# Eyes on a histidine: a nanobody against an anti-sigma factor antagonist

A histidine sits on a helix of the anti-sigma B factor antagonist from Quadrisphaera sp. DSM 44207, among positively charged arginines and greasy valines. Together with a nearby loop and another helical stretch, they form the site for a 115-residue nanobody. All structures and binding effects here are computed, not measured.

Target: MQSHRVGDRTVLRVTGELDVATAPHLDAAAHDALSTGCPLVVDLSTCTFLDSTGARAVGLVARAGARAGAAVALVCPPSARIPRRVVDHVGLAVVVPVVDTLDEALRA

Starting nanobody: QVQLQESGGGLVQAGGSLRLSCAVSGISFIIDVVYWYRQAPGKQRELVAIIYANGDTDYADSAKGRFTISRDNTKNTVYLQMDNLKPEDTAVYYCNALRLLRGYWGQGTQVTVSS

Structure prediction before any mutation:
Amino acid sequence: MQSHRVGDRTVLRVTGELDVATAPHLDAAAHDALSTGCPLVVDLSTCTFLDSTGARAVGLVARAGARAGAAVALVCPPSARIPRRVVDHVGLAVVVPVVDTLDEALRA
Amino acid sequence: QVQLQESGGGLVQAGGSLRLSCAVSGISFIIDVVYWYRQAPGKQRELVAIIYANGDTDYADSAKGRFTISRDNTKNTVYLQMDNLKPEDTAVYYCNALRLLRGYWGQGTQVTVSS
């Protein structure tokens, strides 16, 4: 999991699996990013797998952003096949904007 | 309140078949995503197959062509048909159901494939 800045935003890129083993790293990185007041992008474009723990972790990041008054967006393109299917079926778009590309997230 | 119960495991010779079941109780609605995993002794749990509420499926490379995941919504049950079993398929098989961002696990069922 990689963290970097693009303009005034923190981008958290998940590569590989987002699951019980990796979700705590997302949670910690999101907490740090939100404590600085910067808008946050969770980027699943290179994510290959999303389990129930990972899906819940994204939802919790979105709730933490809402409580902090910080914008959060989720990048999850159709090419990230399994993560996108999970995102769509669990209805994550209800709690966080879901966009196909990082460019779209940065314009939001 | 939501409970998952795997069944159908056992001992089978290489080349044989088994059908696993994951029965979901304690709910009156369709589960969003069901995963089948397996875990061999001393190894990490690995994905086998996924089935979604609309019937779409995904398979790990190790399962493609040999295993078929399916669901019967009238019984709230998900199945894993395993054909052409190999000793490498020996593991405890678990189902995991995802509904409204909550995950539920079964206790697992042992599959042992003898050579």

Numbering is sequential along each chain, with no antibody scheme. That histidine is the target's His89, and the nanobody meets it with Asp32 and Tyr52, from binding loops CDR1 and CDR2. The third loop, CDR3, reaches the target's Ser52, Ala55, Val90 and Leu92. A script chooses the replacements, making each design from the running best.

## Tyr35 to Asn

Is predicted binding lower or higher after Tyr35 to Asn? Neither; essentially the same. In CDR1, the tyrosine rests against the target's Phe49 and Asp51 and hydrogen bonds to the Leu50 backbone. With asparagine, the nanobody docks differently, bonding to the backbone of target Ala66. The tie therefore says little about whether the original pose needs the ring. Tyr35 stays.

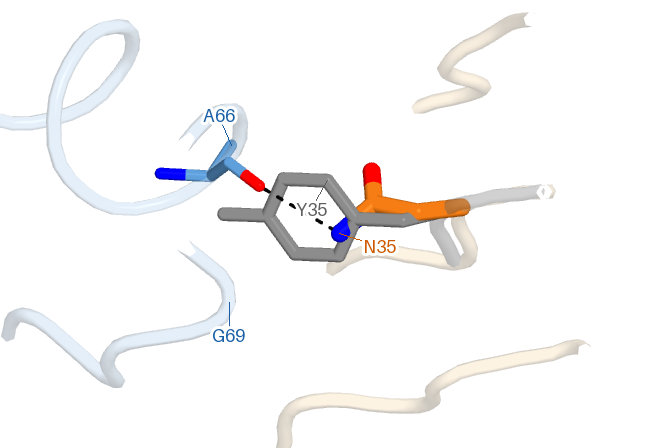
Tyr35 to Asn near target Ala66 and Gly69, with the old binder laid onto the new pose, the old side chain gray, the new one orange and target residues blue. The close-ups each come from a single predicted structure, whose polar contacts are dashed; some don't hold up in repeat predictions, and the text doesn't count them.

## Ser28 to Thr

Is the Ser28 to Thr design expected to bind better or worse than the running best? About the same. Threonine adds a methyl group to this CDR1 position, but neither residue keeps steady contact with the target, which plausibly explains the indifference. The starting sequence remains the running best.

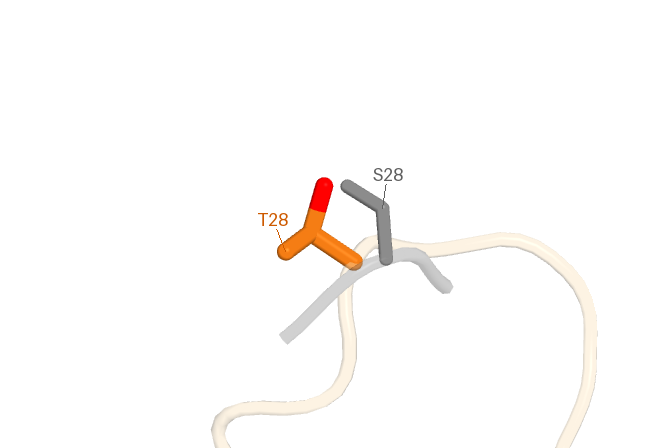
Ser28 to Thr, with no target residue close enough to draw.

## Asp58 to Phe

Should Asp58 to Phe be considered a downgrade? Yes, a large predicted one. This CDR2 aspartate forms salt bridges with the target's Arg81 and Arg85 and lies against Ile82. With phenylalanine, no reliable pose emerges. A neutral ring cannot pair with the arginines as a carboxylate does, a likely reason for the drop.

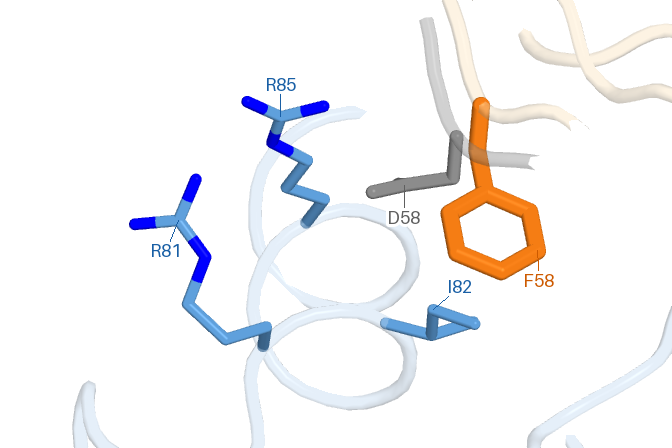
Asp58 to Phe beside target Arg81, Ile82 and Arg85.

## Ala53 to Ser and Asp56 to Glu

Is modelled binding lower or higher after Ala53 to Ser with Asp56 to Glu? Higher, and both CDR2 replacements are carried forward. Position 53 still only grazes the target's His89, and position 56 keeps its packing and salt bridge with Arg85. The longer glutamate may reach the arginine more comfortably, but the contacts are unchanged and neither replacement can take the credit alone.

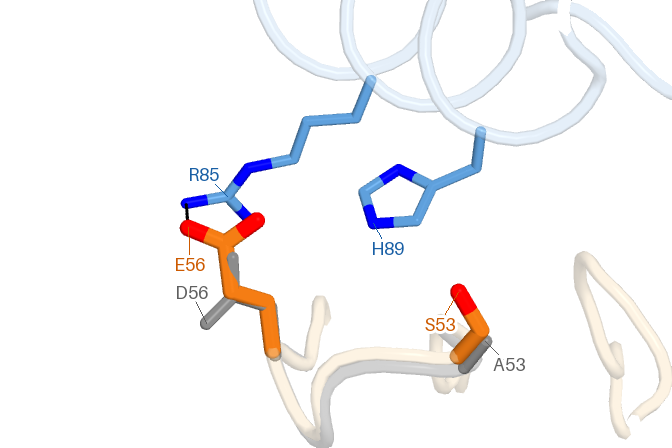
Asp56 to Glu and Ala53 to Ser with target Arg85 and His89.

## Val33 to Ile

Would Val33 to Ile bind better or worse than the running best? Much worse, by prediction. The CDR1 valine just brushes the target's His89 and Val90. Isoleucine, one carbon larger, presses against Val86 and His89, while the nanobody's Asp32 loses its own contact with His89. The extra bulk may be displacing a useful neighbour.

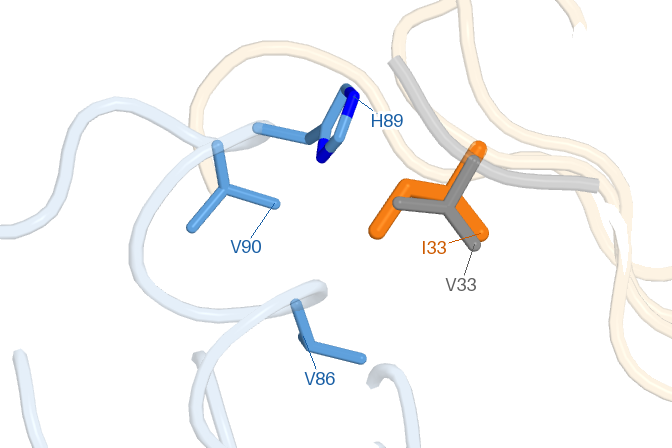
Val33 to Ile among target Val86, His89 and Val90.

## Val33 to Arg

Does Val33 to Arg count as a downgrade? Yes, predicted binding falls steeply. Valine's light touch on the target's His89 and Val90 gives way to a complex that cannot be placed with confidence. Arginine is long and charged, and together with the isoleucine result it suggests there is little spare room here. Val33 stays.

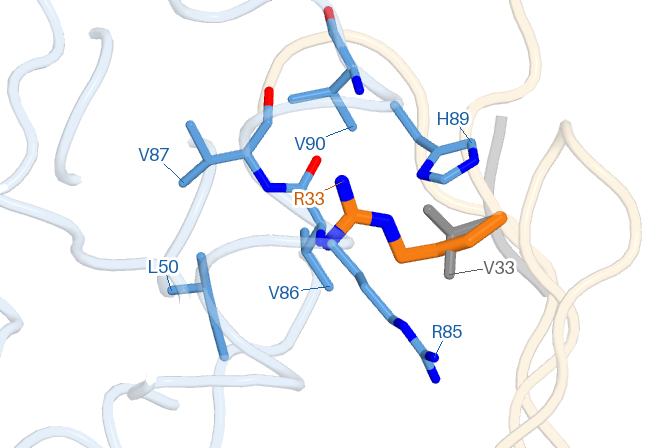
Val33 to Arg laid onto the earlier pose, near target Leu50, Arg85, Val86, Val87, His89 and Val90.

## Phe29 to Gly

Does computed binding fall or rise after Phe29 to Gly? It rises, and this design becomes the running best. Neither residue has a lasting contact with the target, so the contacts do not explain the gain. Glycine allows backbone shapes that other residues resist and might help CDR1 settle, though that is conjecture.

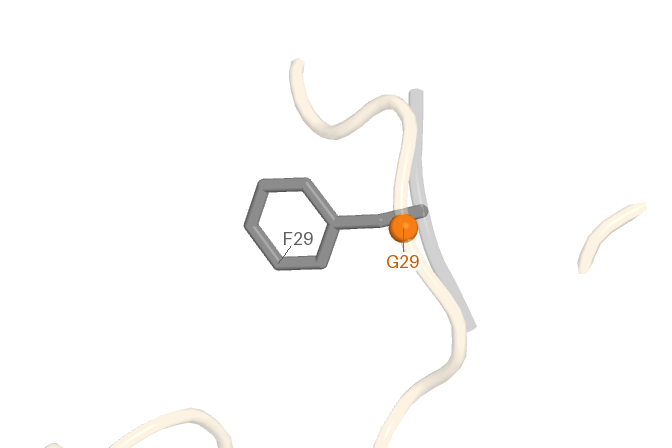
Phe29 to Gly, with no target residue near enough to show.

## Tyr35 to Thr and Leu101 to Gly

Does a design with Tyr35 to Thr and Leu101 to Gly bind better or worse? Far worse in the prediction, with no dependable pose. Tyr35 had covered the target's loop from Phe49 to Asp51. Leu101, in CDR3, had nestled against target Ala55, Val90 and Leu92, its backbone bonding to Arg56. Both replacements remove packing surface, and their effects cannot be separated.

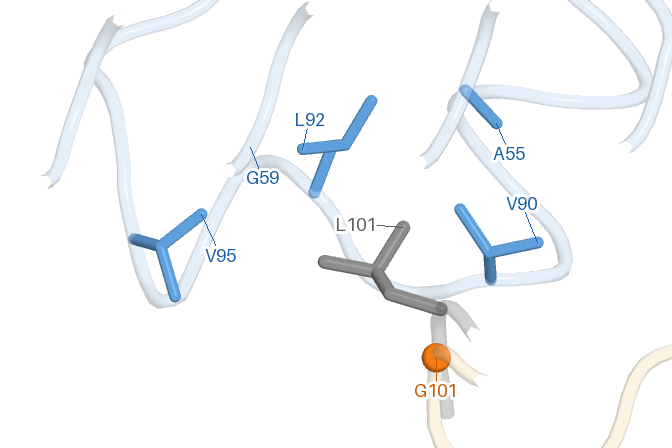
Leu101 to Gly laid onto the earlier pose, with target Ala55, Gly59, Val90, Leu92 and Val95.

## Asn54 to Ser

Is Asn54 to Ser a step down from the running best? No, a predicted upgrade, and it is kept. At this CDR2 position, both residues touch the target's His89 and hydrogen bond to it. The contacts alone do not tell them apart, but the smaller serine may make that bond with an easier fit.

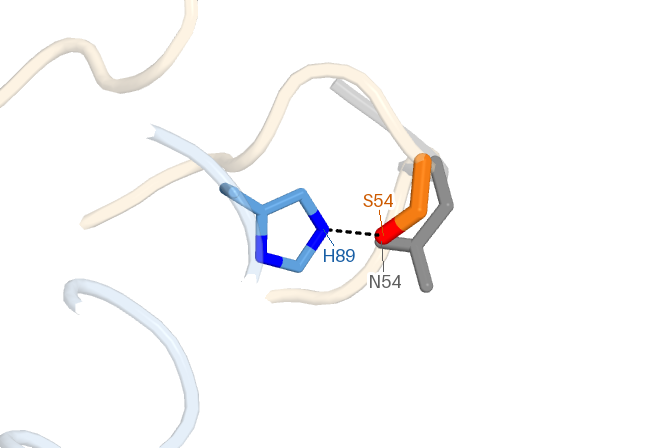
Asn54 to Ser next to target His89.

## Leu98 to Val

Is predicted binding lower or higher after Leu98 to Val? Lower. This CDR3 leucine spans the target's Ser52 and Val90, whereas the shorter valine reaches only Ser52. Both are hydrophobic, so the position probably depends on having enough length to cover Val90. Leu98 is retained.

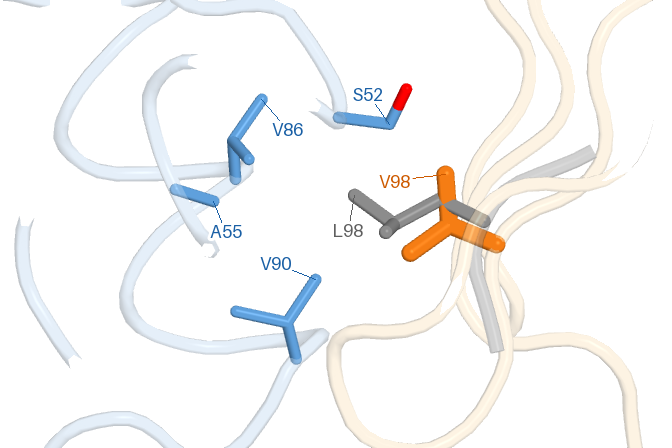
Leu98 to Val with target Ser52, Ala55, Val86 and Val90.

## Asp32 to Ser and Asn96 to Leu

Would Asp32 to Ser plus Asn96 to Leu make a better or worse binder? Worse; computed binding drops sharply. Asp32 had leaned on the target's His89 and Val90, and Asn96, in CDR3, had hydrogen bonded to target Ser52. A leucine side chain cannot make that bond, but with two replacements and no trustworthy pose, this design cannot assign the blame.

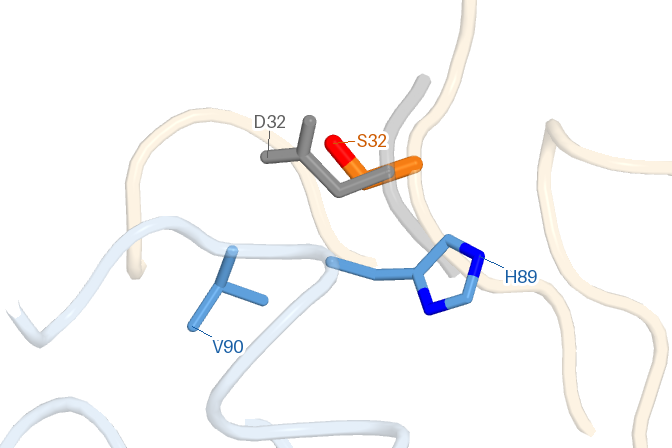
Asp32 to Ser, from the paired replacement, beside target His89 and Val90.

## Asp32 to Ser

Is Asp32 to Ser a downgrade on its own? Yes, a severe one in the model. Serine still touches the target's His89 and Val90 and even adds a hydrogen bond to the His89 backbone, so the contacts leave the loss unexplained. Aspartate's charge may matter near this arginine-rich helix. This replacement could account for the previous drop, leaving the effect of Asn96 to Leu unknown.

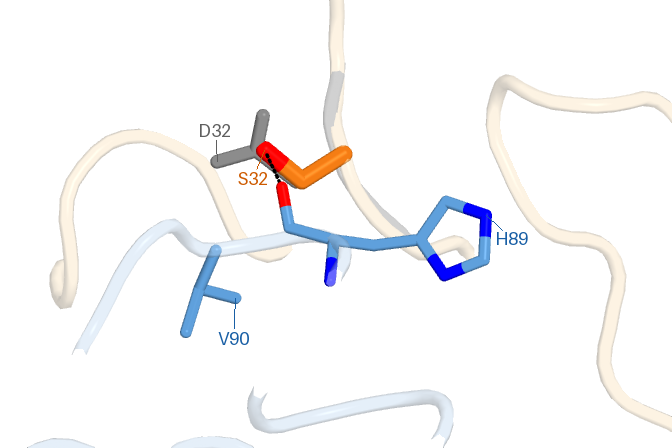
Asp32 to Ser with target His89 and Val90.

## Asp32 to Lys and Ser53 to Trp

Is expected binding lower or higher after Asp32 to Lys with Ser53 to Trp? Far lower. Before, Asp32 sits against the target's His89 and Val90, and Ser53 skims His89; afterwards, the pose is uncertain. One replacement reverses a charge and the other adds a bulky ring, and either could upset the fit around the histidine.

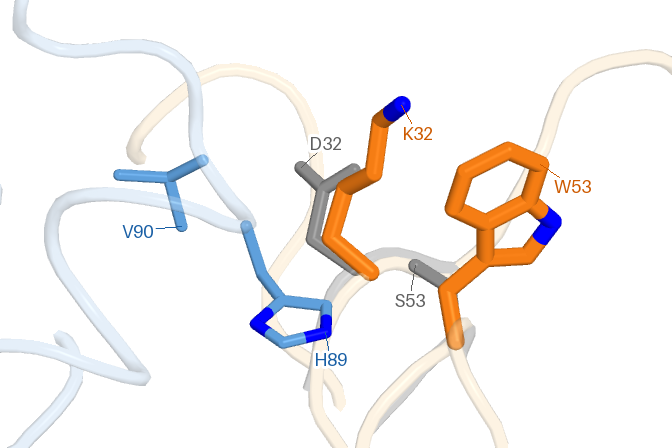
Asp32 to Lys and Ser53 to Trp around target His89 and Val90.

## Ser54 to Thr

Does Ser54 to Thr bind better or worse than the running best? Worse; predicted binding drops. Threonine keeps serine's hydrogen bond and contact with the target's His89, so no lost interaction explains it. Since serine outranks both threonine and asparagine, a reasonable inference is that this spot prefers a very small polar group.

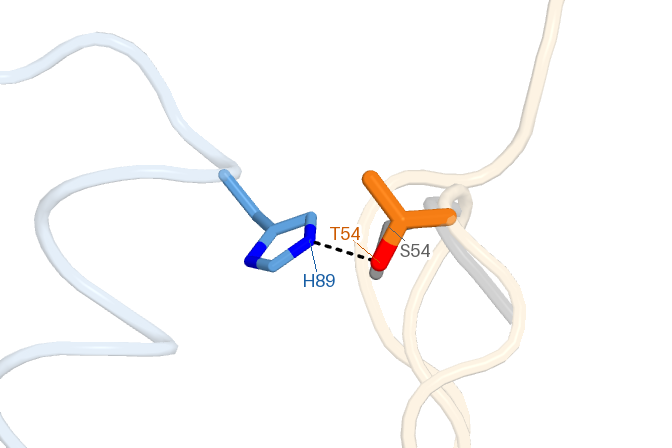
Ser54 to Thr beside target His89.

## Asp32 to Tyr and Leu101 to Lys

Should Asp32 to Tyr with Leu101 to Lys be called a downgrade? Yes, a major predicted one, with no convincing pose. Tyrosine puts a large neutral ring where aspartate met the target's His89 and Val90. Lysine brings positive charge where leucine lay against target Ala55, Val90, Leu92 and the already positive Arg56. Both look like mismatches, though neither is isolated.

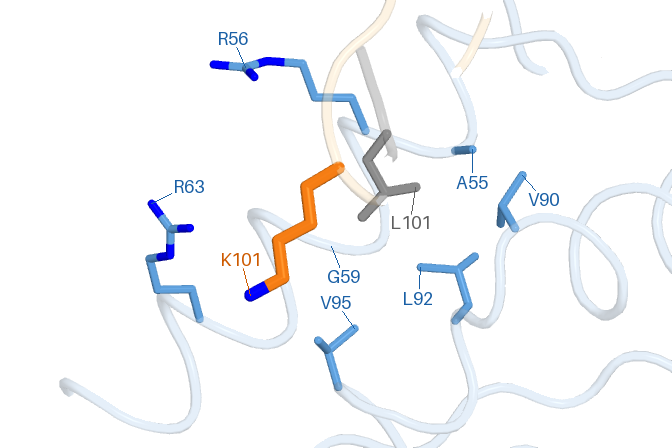
Leu101 to Lys with target residues including Ala55, Arg56, Arg63, Val90 and Leu92.

## Glu56 to Asp and Arg99 to Phe

Is computed binding lower or higher after Glu56 to Asp and Arg99 to Phe? Essentially the same, so the running best stands. Aspartate still lies against the target's Arg85 but here lacks glutamate's salt bridge. Position 99, in CDR3, has no stable target contact either way. That bridge may be dispensable, or the two replacements may offset each other.

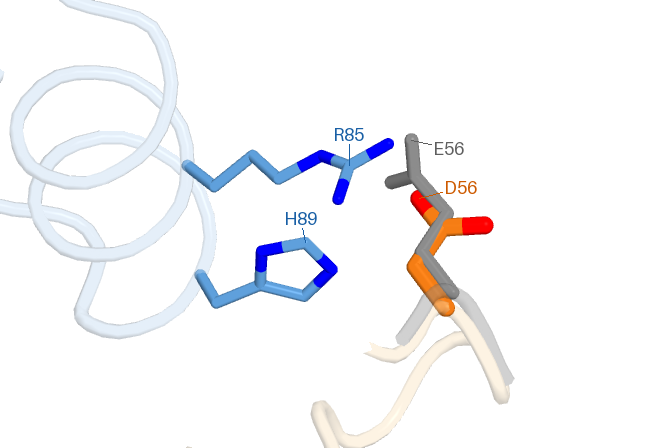
Glu56 to Asp with target Arg85 and His89.

## Glu56 to Thr and Gly103 to Gln

Is Glu56 to Thr with Gly103 to Gln better or worse for binding? Much worse, the model predicts. Threonine touches the target's Arg85 without a salt bridge. In CDR3, glycine hardly reaches target Ser52, while glutamine packs and hydrogen bonds with Ser52 and Thr53. The nanobody's Arg102 also no longer sits near the like-charged target Arg56. Those apparent gains may be outweighed by the lost acid or a shifted CDR3.

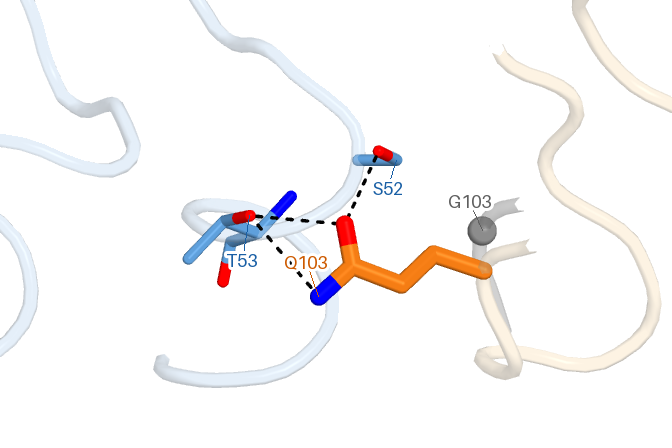
Gly103 to Gln beside target Ser52 and Thr53.

## Tyr35 to His

Is Tyr35 to His a downgrade from the running best? Yes, predicted binding is far weaker. Tyrosine's contacts with the target's Phe49, Leu50 and Asp51 give way to a different pose and a hydrogen bond to the Ala66 backbone. Asparagine makes a similar switch in the starting sequence yet ties. Tyrosine thus seems to hold the original pose, but the contacts do not explain the differing outcomes.

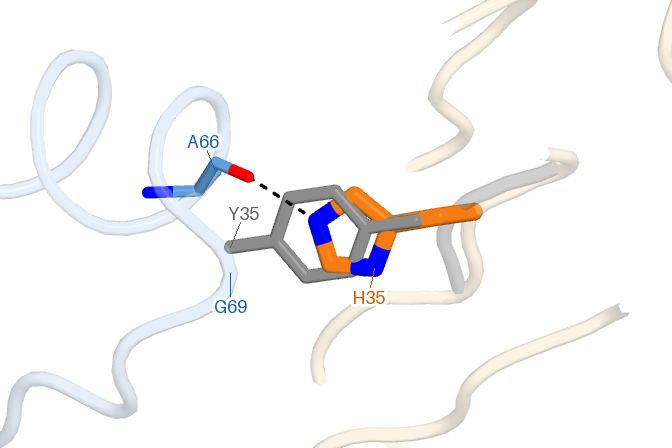
Tyr35 to His near target Ala66 and Gly69, with the old binder laid onto the new pose.

## The replacements carried forward

The overall best design carries Phe29 to Gly, Ala53 to Ser, Asn54 to Ser and Asp56 to Glu. It is predicted to bind far better than the start, and its interface is modelled with confidence.

Final nanobody: QVQLQESGGGLVQAGGSLRLSCAVSGISGIIDVVYWYRQAPGKQRELVAIIYSSGETDYADSAKGRFTISRDNTKNTVYLQMDNLKPEDTAVYYCNALRLLRGYWGQGTQVTVSS

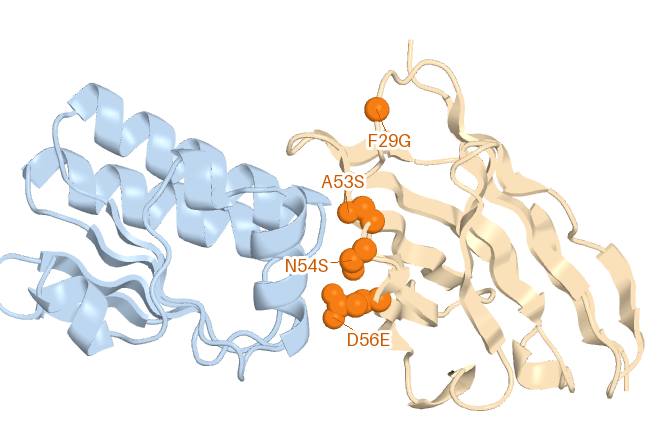
The whole final complex, with the target pale blue, the nanobody pale orange and the side chains that differ from the start as orange spheres.

## What this target wants

Around the target's His89 and Val90, the predictions favor compact nanobody side chains: aspartate at 32, valine at 33 and serine at 54. Facing target Arg81 and Arg85, they favor acids, most clearly Asp58. The case for Glu56 is less certain, since that position never changes alone. Away from direct contact, they prefer glycine to phenylalanine at 29.

They also favor a hydrophobic side chain with leucine's reach at 98 and, on the weaker evidence of paired replacements, at 101. Tyr35 appears to anchor the pose on the loop around target Phe49. The nanobody's Tyr37, Leu47, Ile50, Tyr52, Thr57 and Asn96 also support the modelled interface, but none is tested individually.

The predictions argue against removing the acids at 32 and 58, enlarging 33 or 54, and shortening 98. Extra contacts are no guarantee either: several designs gain them and fare much worse, while the predicted improvements keep the replaced positions' contacts as they are.